The target is a DUF4939 domain-containing protein from the rust fungus Austropuccinia psidii MF-1, and the sequence used may be a single domain of it. The binder is a 118-residue nanobody, numbered sequentially along its chain.

Target sequence: MKAPEFFDGTQPFKVRSFIQSCQLIFHNDTVNFSQDRKKVLYATSFLIGRAEKWMEPYLFNLTNQDPRYLLNYWTLFESQLFTLFGDPNEVR

Starting nanobody: QVQLVESGGGLVQPGGSLRLSCVASGFTFSSPVMNWFRQAPGKEREFVAGVVSNGDRTYYADSVKGRFTVSRDDAKNTVYLQMNSLKPEDTGVYYCKRLSLRLAALLWGQGTQVTVSS

Folding the sequences together gives this model.
Amino acid sequence: MKAPEFFDGTQPFKVRSFIQSCQLIFHNDTVNFSQDRKKVLYATSFLIGRAEKWMEPYLFNLTNQDPRYLLNYWTLFESQLFTLFGDPNEVR
Amino acid sequence: QVQLVESGGGLVQPGGSLRLSCVASGFTFSSPVMNWFRQAPGKEREFVAGVVSNGDRTYYADSVKGRFTVSRDDAKNTVYLQMNSLKPEDTGVYYCKRLSLRLAALLWGQGTQVTVSS
């Protein structure tokens, strides 16, 4: 299974393909990706540049259990990635 | 006890070469990606190079393409960065980063200083 391309947040048209590549990995390894936290951390390991800098503050509080805390929920991570780095003209 | 330890940094003249190593100890699990970052004094940490599992794909910042080579040896739990044609702007502390799915954590090393100066 092909790993995602590195994502730097400078090419909005690549957000969808990055997310889809991650999701393909998750679907083919449900044991390792039974928790959203592991999904978010996996995707984070491919972030560079602006995208990596955006995630950095969340990585300093790995124990935060807030239901709105991005690191704990794939859907929040995905939504924020589209919001911050995606194409504003693209329907999600 | 889980640690990432970088080594191989030093002082070198422009045009010189260095080879960095990052060894993981205290665990035996695969990492899907191993990355090198660097940070110059007063600047933000920036991506340098990354290698995915089995070494099939590598990625480089534009500023280092053609000069740096990243590789991994999973049997030795080590990632390498071969740095050629070094320039003063390559000066900084170089860190390795690895994901541990078992620990649900991103792990960073302590860093190794690289100084390129005449």

The site combines a helical face (target R37, K38, L41, Y42, T44, S45, F46 and L59) with loops, including the N-terminal stretch M1 to F6, N32, F33, Q35 and I48. Every structure and effect reported here comes from a prediction, not a measurement. Each candidate is built on and compared with the template, the best design so far.

## Candidate 1

The first substitutions are Y59->V + R102->E. Y59 in CDR2 lies against target E5 and F6, while R102 in CDR3 has no stable partner. The result is a predicted gain, and this candidate becomes the template. V59 touches target F6 and I48, and E102 stays unengaged. A compact hydrophobic residue may suit that nonpolar patch, though the charge reversal could also help near target R37 and K38.

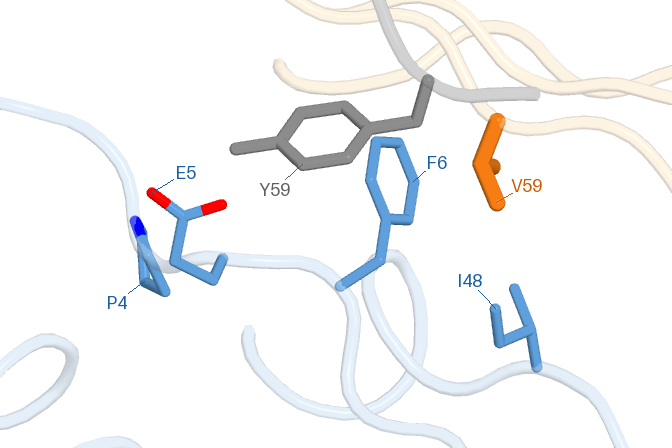
Y59->V beside target E5, F6 and I48, with the old side chain gray, the new one orange and target residues blue. The close-ups each come from a single predicted structure, whose polar contacts are dashed; the text counts only contacts that most of the models share.

## Candidate 2

In V51->T + L99->D, the original CDR2 valine grazes target F6 and the CDR3 leucine rests on target L41 and Y42. Computed binding is essentially unchanged, so the template stays. T51 still grazes F6, and D99 only brushes target L41, T44 and S45. New CDR1 contacts with target N32, F33 and S45 may offset the lost packing.

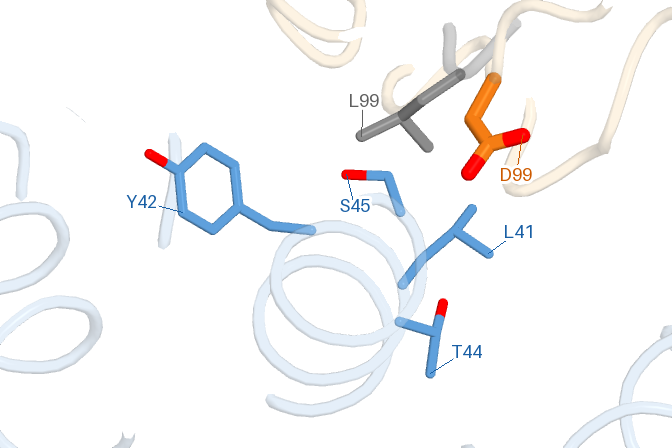
L99->D near target L41, Y42, T44 and S45.

## Candidate 3

P32->S + L101->Q changes CDR1 and CDR3. P32 meets target Y42 and F46; L101 meets target N32 and F33 and hydrogen-bonds through its backbone to target K38. Predicted affinity falls, and neither substitution is kept. S32 has no lasting contact, and Q101 retains only F33. Both polar replacements give up packing, which plausibly accounts for the loss.

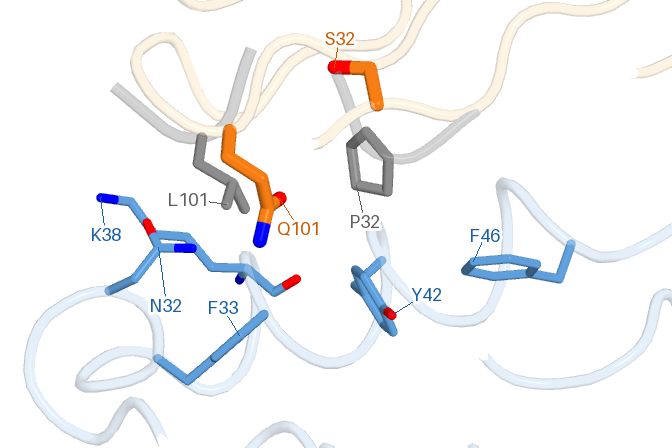
L101->Q and P32->S with target N32, F33, K38, Y42 and F46.

## Candidate 4

R57->Y + T58->S alters neighbors in CDR2. R57 forms a salt bridge with target E5 and hydrogen bonds to the backbone of target A3 and P4, but sits near the like-charged target K2. T58 skims target F6. Predicted affinity holds level, and the template is retained. Y57 lies on F6, and S58 makes no stable contact. Aromatic packing and relief of charge repulsion may compensate for the lost polar bonds.

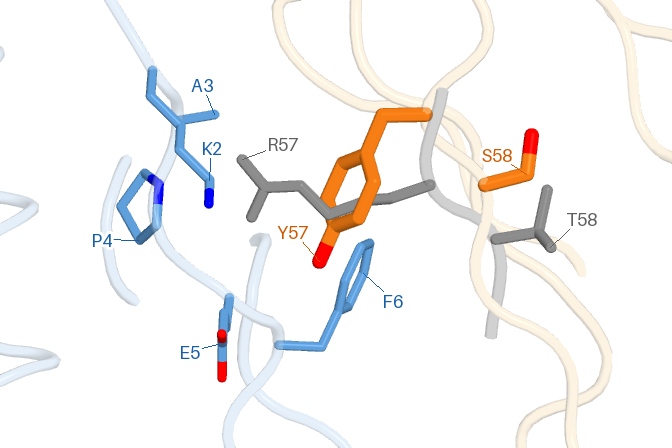
R57->Y and T58->S along target K2 to F6.

## Candidate 5

V59->Y + A104->F restores the starting tyrosine and enlarges a CDR3 residue. V59 contacts target F6 and I48, and A104 contacts target K38. Computed binding goes down, leaving the template in place. Y59 trades I48 for target E5, while F104 spreads over target R37, K38, L41 and L62. Binder L101 loses its backbone bond to K38. The result fits a preference for valine at 59, although the bulky ring may also displace CDR3.

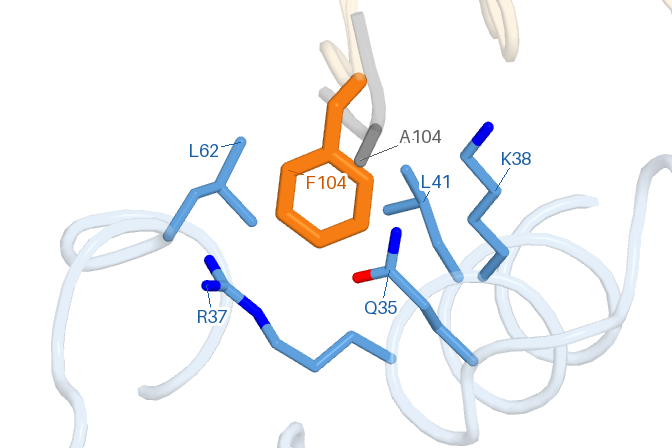
A104->F among target Q35, R37, K38, L41 and L62.

## Candidate 6

Next is G55->P + L106->F. G55 in CDR2 has no regular partner, and L106 in CDR3 sits on target L41 and L59. Predicted affinity rises, and both substitutions enter the template. P55 rests against target K2, and F106 covers target L41, T44, S45 and L59. Binder N54 gains a hydrogen bond to the backbone of target M1, while framework contacts with target E52 and K53 lapse. Proline may stiffen CDR2 as the larger ring fills the helical surface, but their shares cannot be separated.

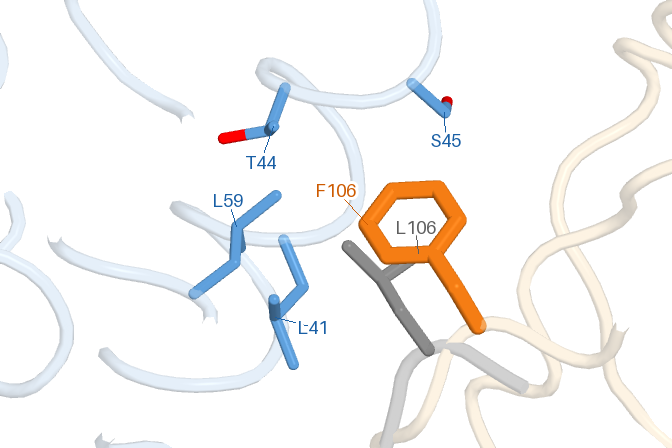
L106->F against target L41, T44, S45 and L59.

## Candidate 7

F29->K + F106->L replaces two aromatic residues. F29 in CDR1 touches target N32 and F33, and F106 touches target L41, T44, S45 and L59. The pair gives a predicted loss and is dropped. K29 scarcely reaches N32, whereas L106 keeps all four partners. Leucine may fill the same surface less completely, or lysine may be unwelcome near the target's basic residues.

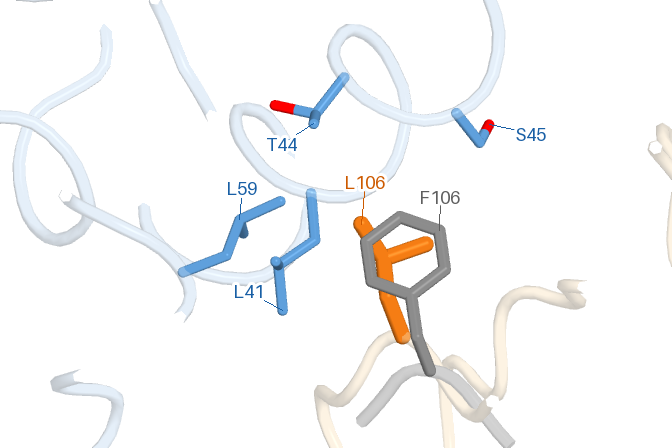
F106->L with target L41, T44, S45 and L59.

## Candidate 8

L101->Y + E102->F puts two rings into CDR3. L101 nestles against target F33, K38 and Y42, with a backbone bond to K38, which E102 just brushes. Computed binding goes down sharply, and the template stands. The complex cannot be placed reliably, so no new contacts can be assigned. Crowding is possible, as is a cost from removing negative charge near K38.

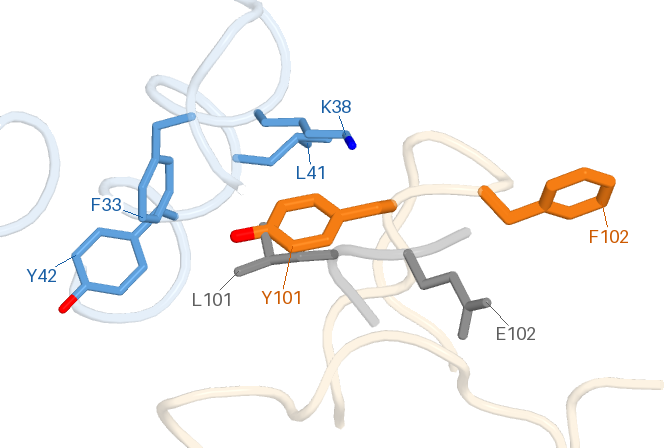
L101->Y and E102->F shown with target F33, K38, L41 and Y42.

## Candidate 9

Before P32->T + A104->Q, the proline contacts target F46 and the alanine only grazes target R37 and L41. Computed binding goes up, making this the new template. T32 has no persistent contact, but Q104 hydrogen-bonds to target Q35 and R37 and lies along R37 and K38. Binder F29, V52 and R57 also gain contacts. An amide plausibly suits this polar edge better than the phenylalanine of candidate 5, though T32 may contribute by reshaping CDR1.

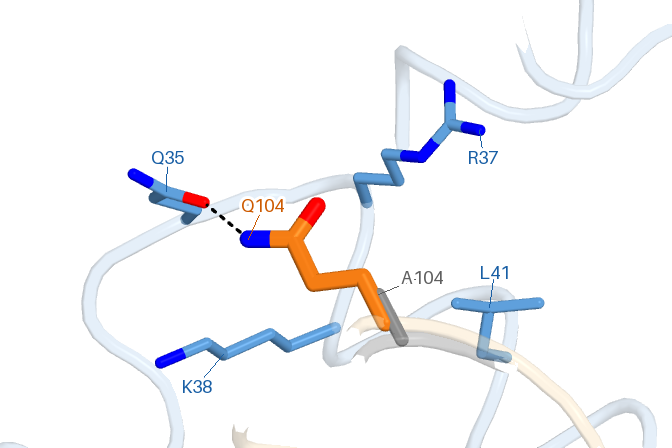
A104->Q beside target Q35, R37, K38 and L41.

## Candidate 10

V51->E + P55->A targets CDR2, where V51 lightly touches target F6 and P55 leans on target K2. A large predicted loss follows, and the pair is discarded. E51 still grazes F6, A55 only brushes target A3, and binder F29 and V52 lose contacts. Since threonine at 51 was tolerated, a charge at this probably inward-facing position may disturb the loop. Losing proline's rigidity could add to that.

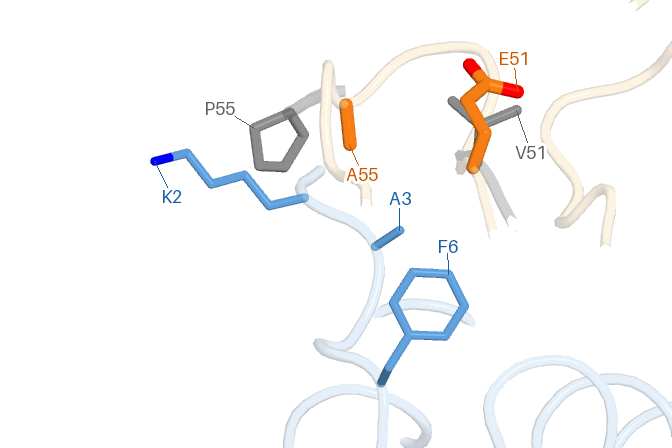
P55->A and V51->E near target K2, A3 and F6.

## Candidate 11

With F29->S + N54->D, the residues replaced are a ring lying on target N32, F33 and Y42 and a CDR2 asparagine bonded backbone to backbone with target A3. Computed binding hardly moves, and the template is unchanged. S29 loses the ring's contacts, while D54 preserves the bond. The F29 packing may therefore be dispensable, unless the new acid compensates for it.

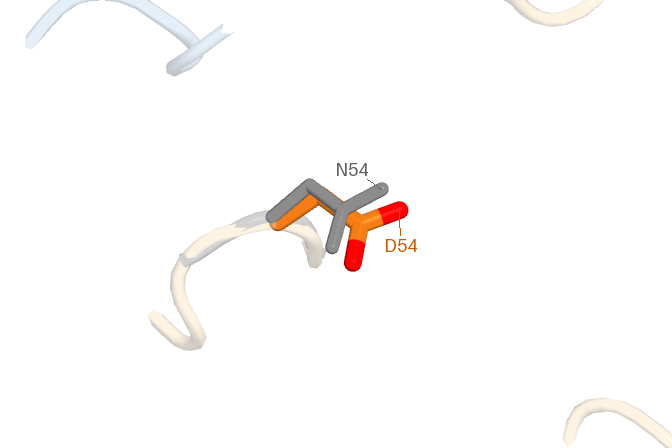
N54->D, with no target residue close enough to be drawn.

## Candidate 12

The substitutions are N54->S + L101->W. N54 holds the backbone bond to target A3, and L101 contacts target N32, F33 and K38. Predicted affinity falls, so they are not carried forward. S54 keeps its bond, and W101 keeps all three partners and adds a hydrogen bond to N32. Binder Q104 loses its packing on K38 but gains a backbone bond to target R37. These contacts do not explain the loss.

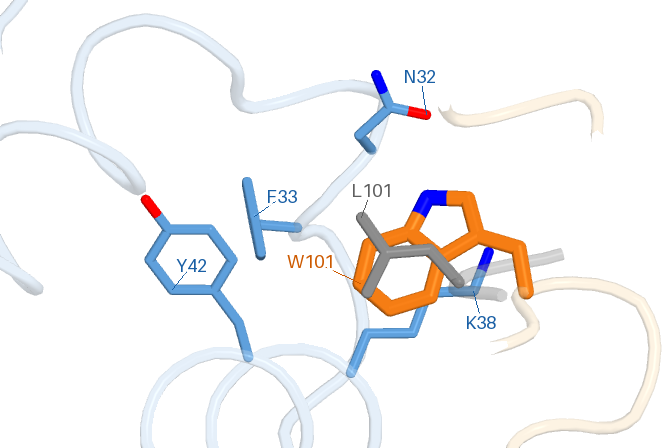
L101->W among target N32, F33, K38 and Y42.

## Candidate 13

R57->Y + T58->I revisits the CDR2 pair. R57 now runs along target P4, E5 and F6, retaining its salt bridge and hydrogen bonds, and T58 skims F6. The outcome is a predicted loss, and the template remains. Y57 touches only E5, I58 has no stable partner, and binder V52 leaves target A3. Unlike in candidate 4, tyrosine does not rest on F6, so the lost polar bonds may go uncompensated. Both the template and residue 58 also differ from that test.

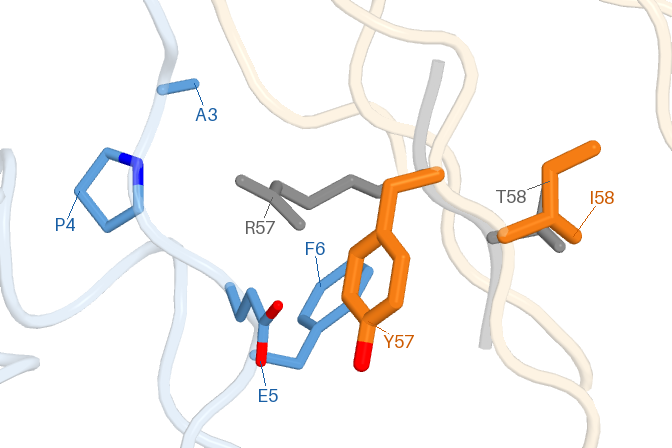
R57->Y and T58->I along target A3, P4, E5 and F6.

## Candidate 14

R57->F + F106->V changes both ends of the interface. R57 is bonded to target A3, P4 and E5, and F106 covers target L41, T44, S45 and L59. Predicted affinity falls steeply, and the candidate is set aside. No dependable binding geometry emerges. Phenylalanine cannot reproduce arginine's polar bonds and valine has little reach, so two anchors are probably weakened together.

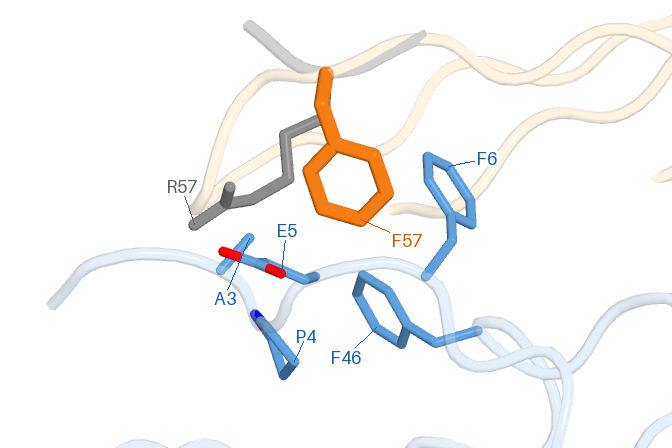
R57->F laid onto the template's pose, with target A3, P4, E5, F6 and F46.

## Candidate 15

In F29->Q + V52->W, the outgoing phenylalanine touches target N32, F33 and Y42, and the CDR2 valine sits among target A3, F6 and F46. The predicted loss is large, and neither change is adopted. Q29 has no lasting contact, and W52 loses F46. The hydrogen bonds from binder N54 to A3 and binder R57 to target P4 disappear. Because serine at 29 was tolerated, the likelier cause is tryptophan prying CDR2 away from the target.

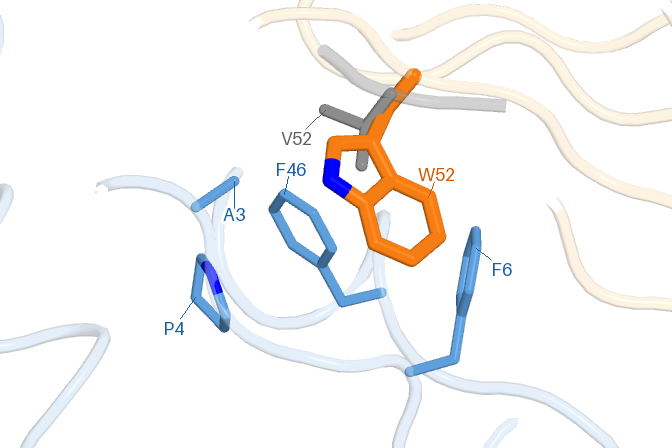
V52->W among target A3, P4, F6 and F46.

## Candidate 16

P55->Y + L101->I replaces a proline resting on target K2 and a leucine touching target N32, F33 and K38. Computed binding goes down substantially, and the template is kept. Y55 contacts target M1, K2 and A3 and hydrogen-bonds to the M1 backbone, but binder V52 and N54 lose their hold on A3. Binder R57 ends up near the like-charged K2, and I101 loses N32. Tyrosine's added contacts appear to come at the expense of CDR2's alignment.

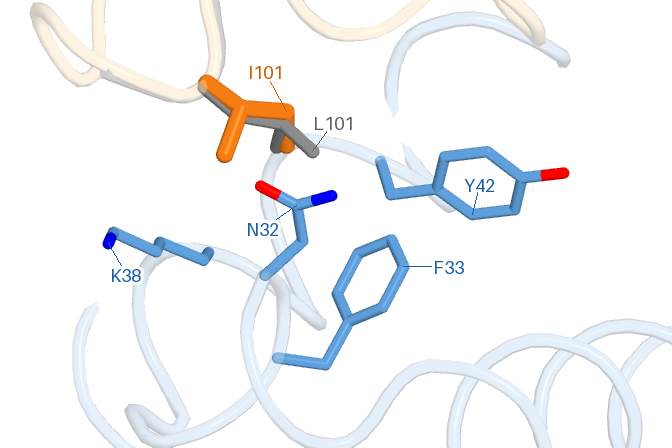
L101->I with target N32, F33, K38 and Y42.

## Candidate 17

N54->F + A105->P changes the residue bonded to the backbone of target A3 and a CDR3 alanine that grazes target L41. The pair produces a large predicted loss and is not retained. The model finds no reliable arrangement of the complex. A bulky ring may not fit the CDR2 turn, and proline may distort the backbone between binder Q104 and F106.

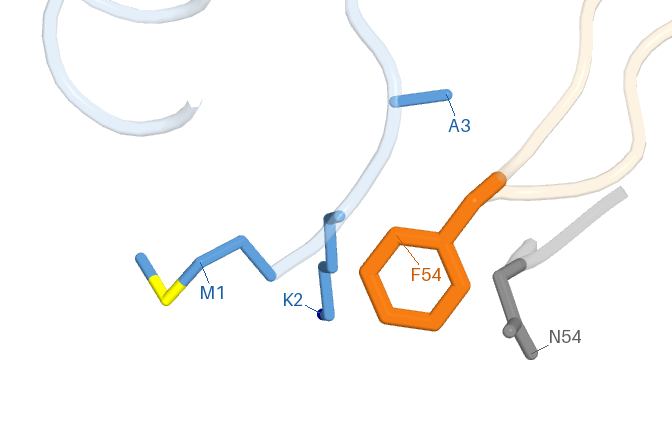
N54->F laid onto the template's pose, near target M1, K2 and A3.

## Best design

Candidate 9 is the best overall, carrying P32->T + G55->P + Y59->V + R102->E + A104->Q + L106->F. Its interface is confidently modelled, with a large predicted gain over the start.

Final sequence: QVQLVESGGGLVQPGGSLRLSCVASGFTFSSTVMNWFRQAPGKEREFVAGVVSNPDRTVYADSVKGRFTVSRDDAKNTVYLQMNSLKPEDTGVYYCKRLSLELQAFLWGQGTQVTVSS

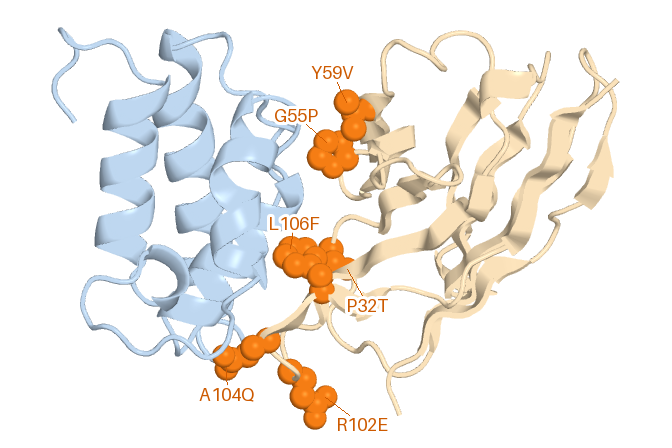
The whole final complex, with the target pale blue, the binder pale orange and side chains that differ from the start as orange spheres.

## What the predictions favor

Along the target's N-terminal stretch, the predictions favor a compact CDR2: proline at 55 against target K2, a small polar residue at 54 with its backbone bonded to target A3, and arginine at 57 pairing with target E5. Valines at binder 33, 52 and 59 cover the nonpolar patch around target F6, F46 and I48.

On the helical face, they favor phenylalanine at binder 106 over target L41 and L59, leucine at 101 against target F33 and K38, and glutamine at 104 bonding to target Q35 and R37. Binder F29 and L99 add packing but appear more replaceable.

The changes to avoid are large rings at binder 52, 54 or 55, charge at 51, proline at 105, a smaller residue at 106 and replacement of L101, since each accompanies a predicted loss. All substitutions were tested in pairs, so these single-position preferences remain inferences.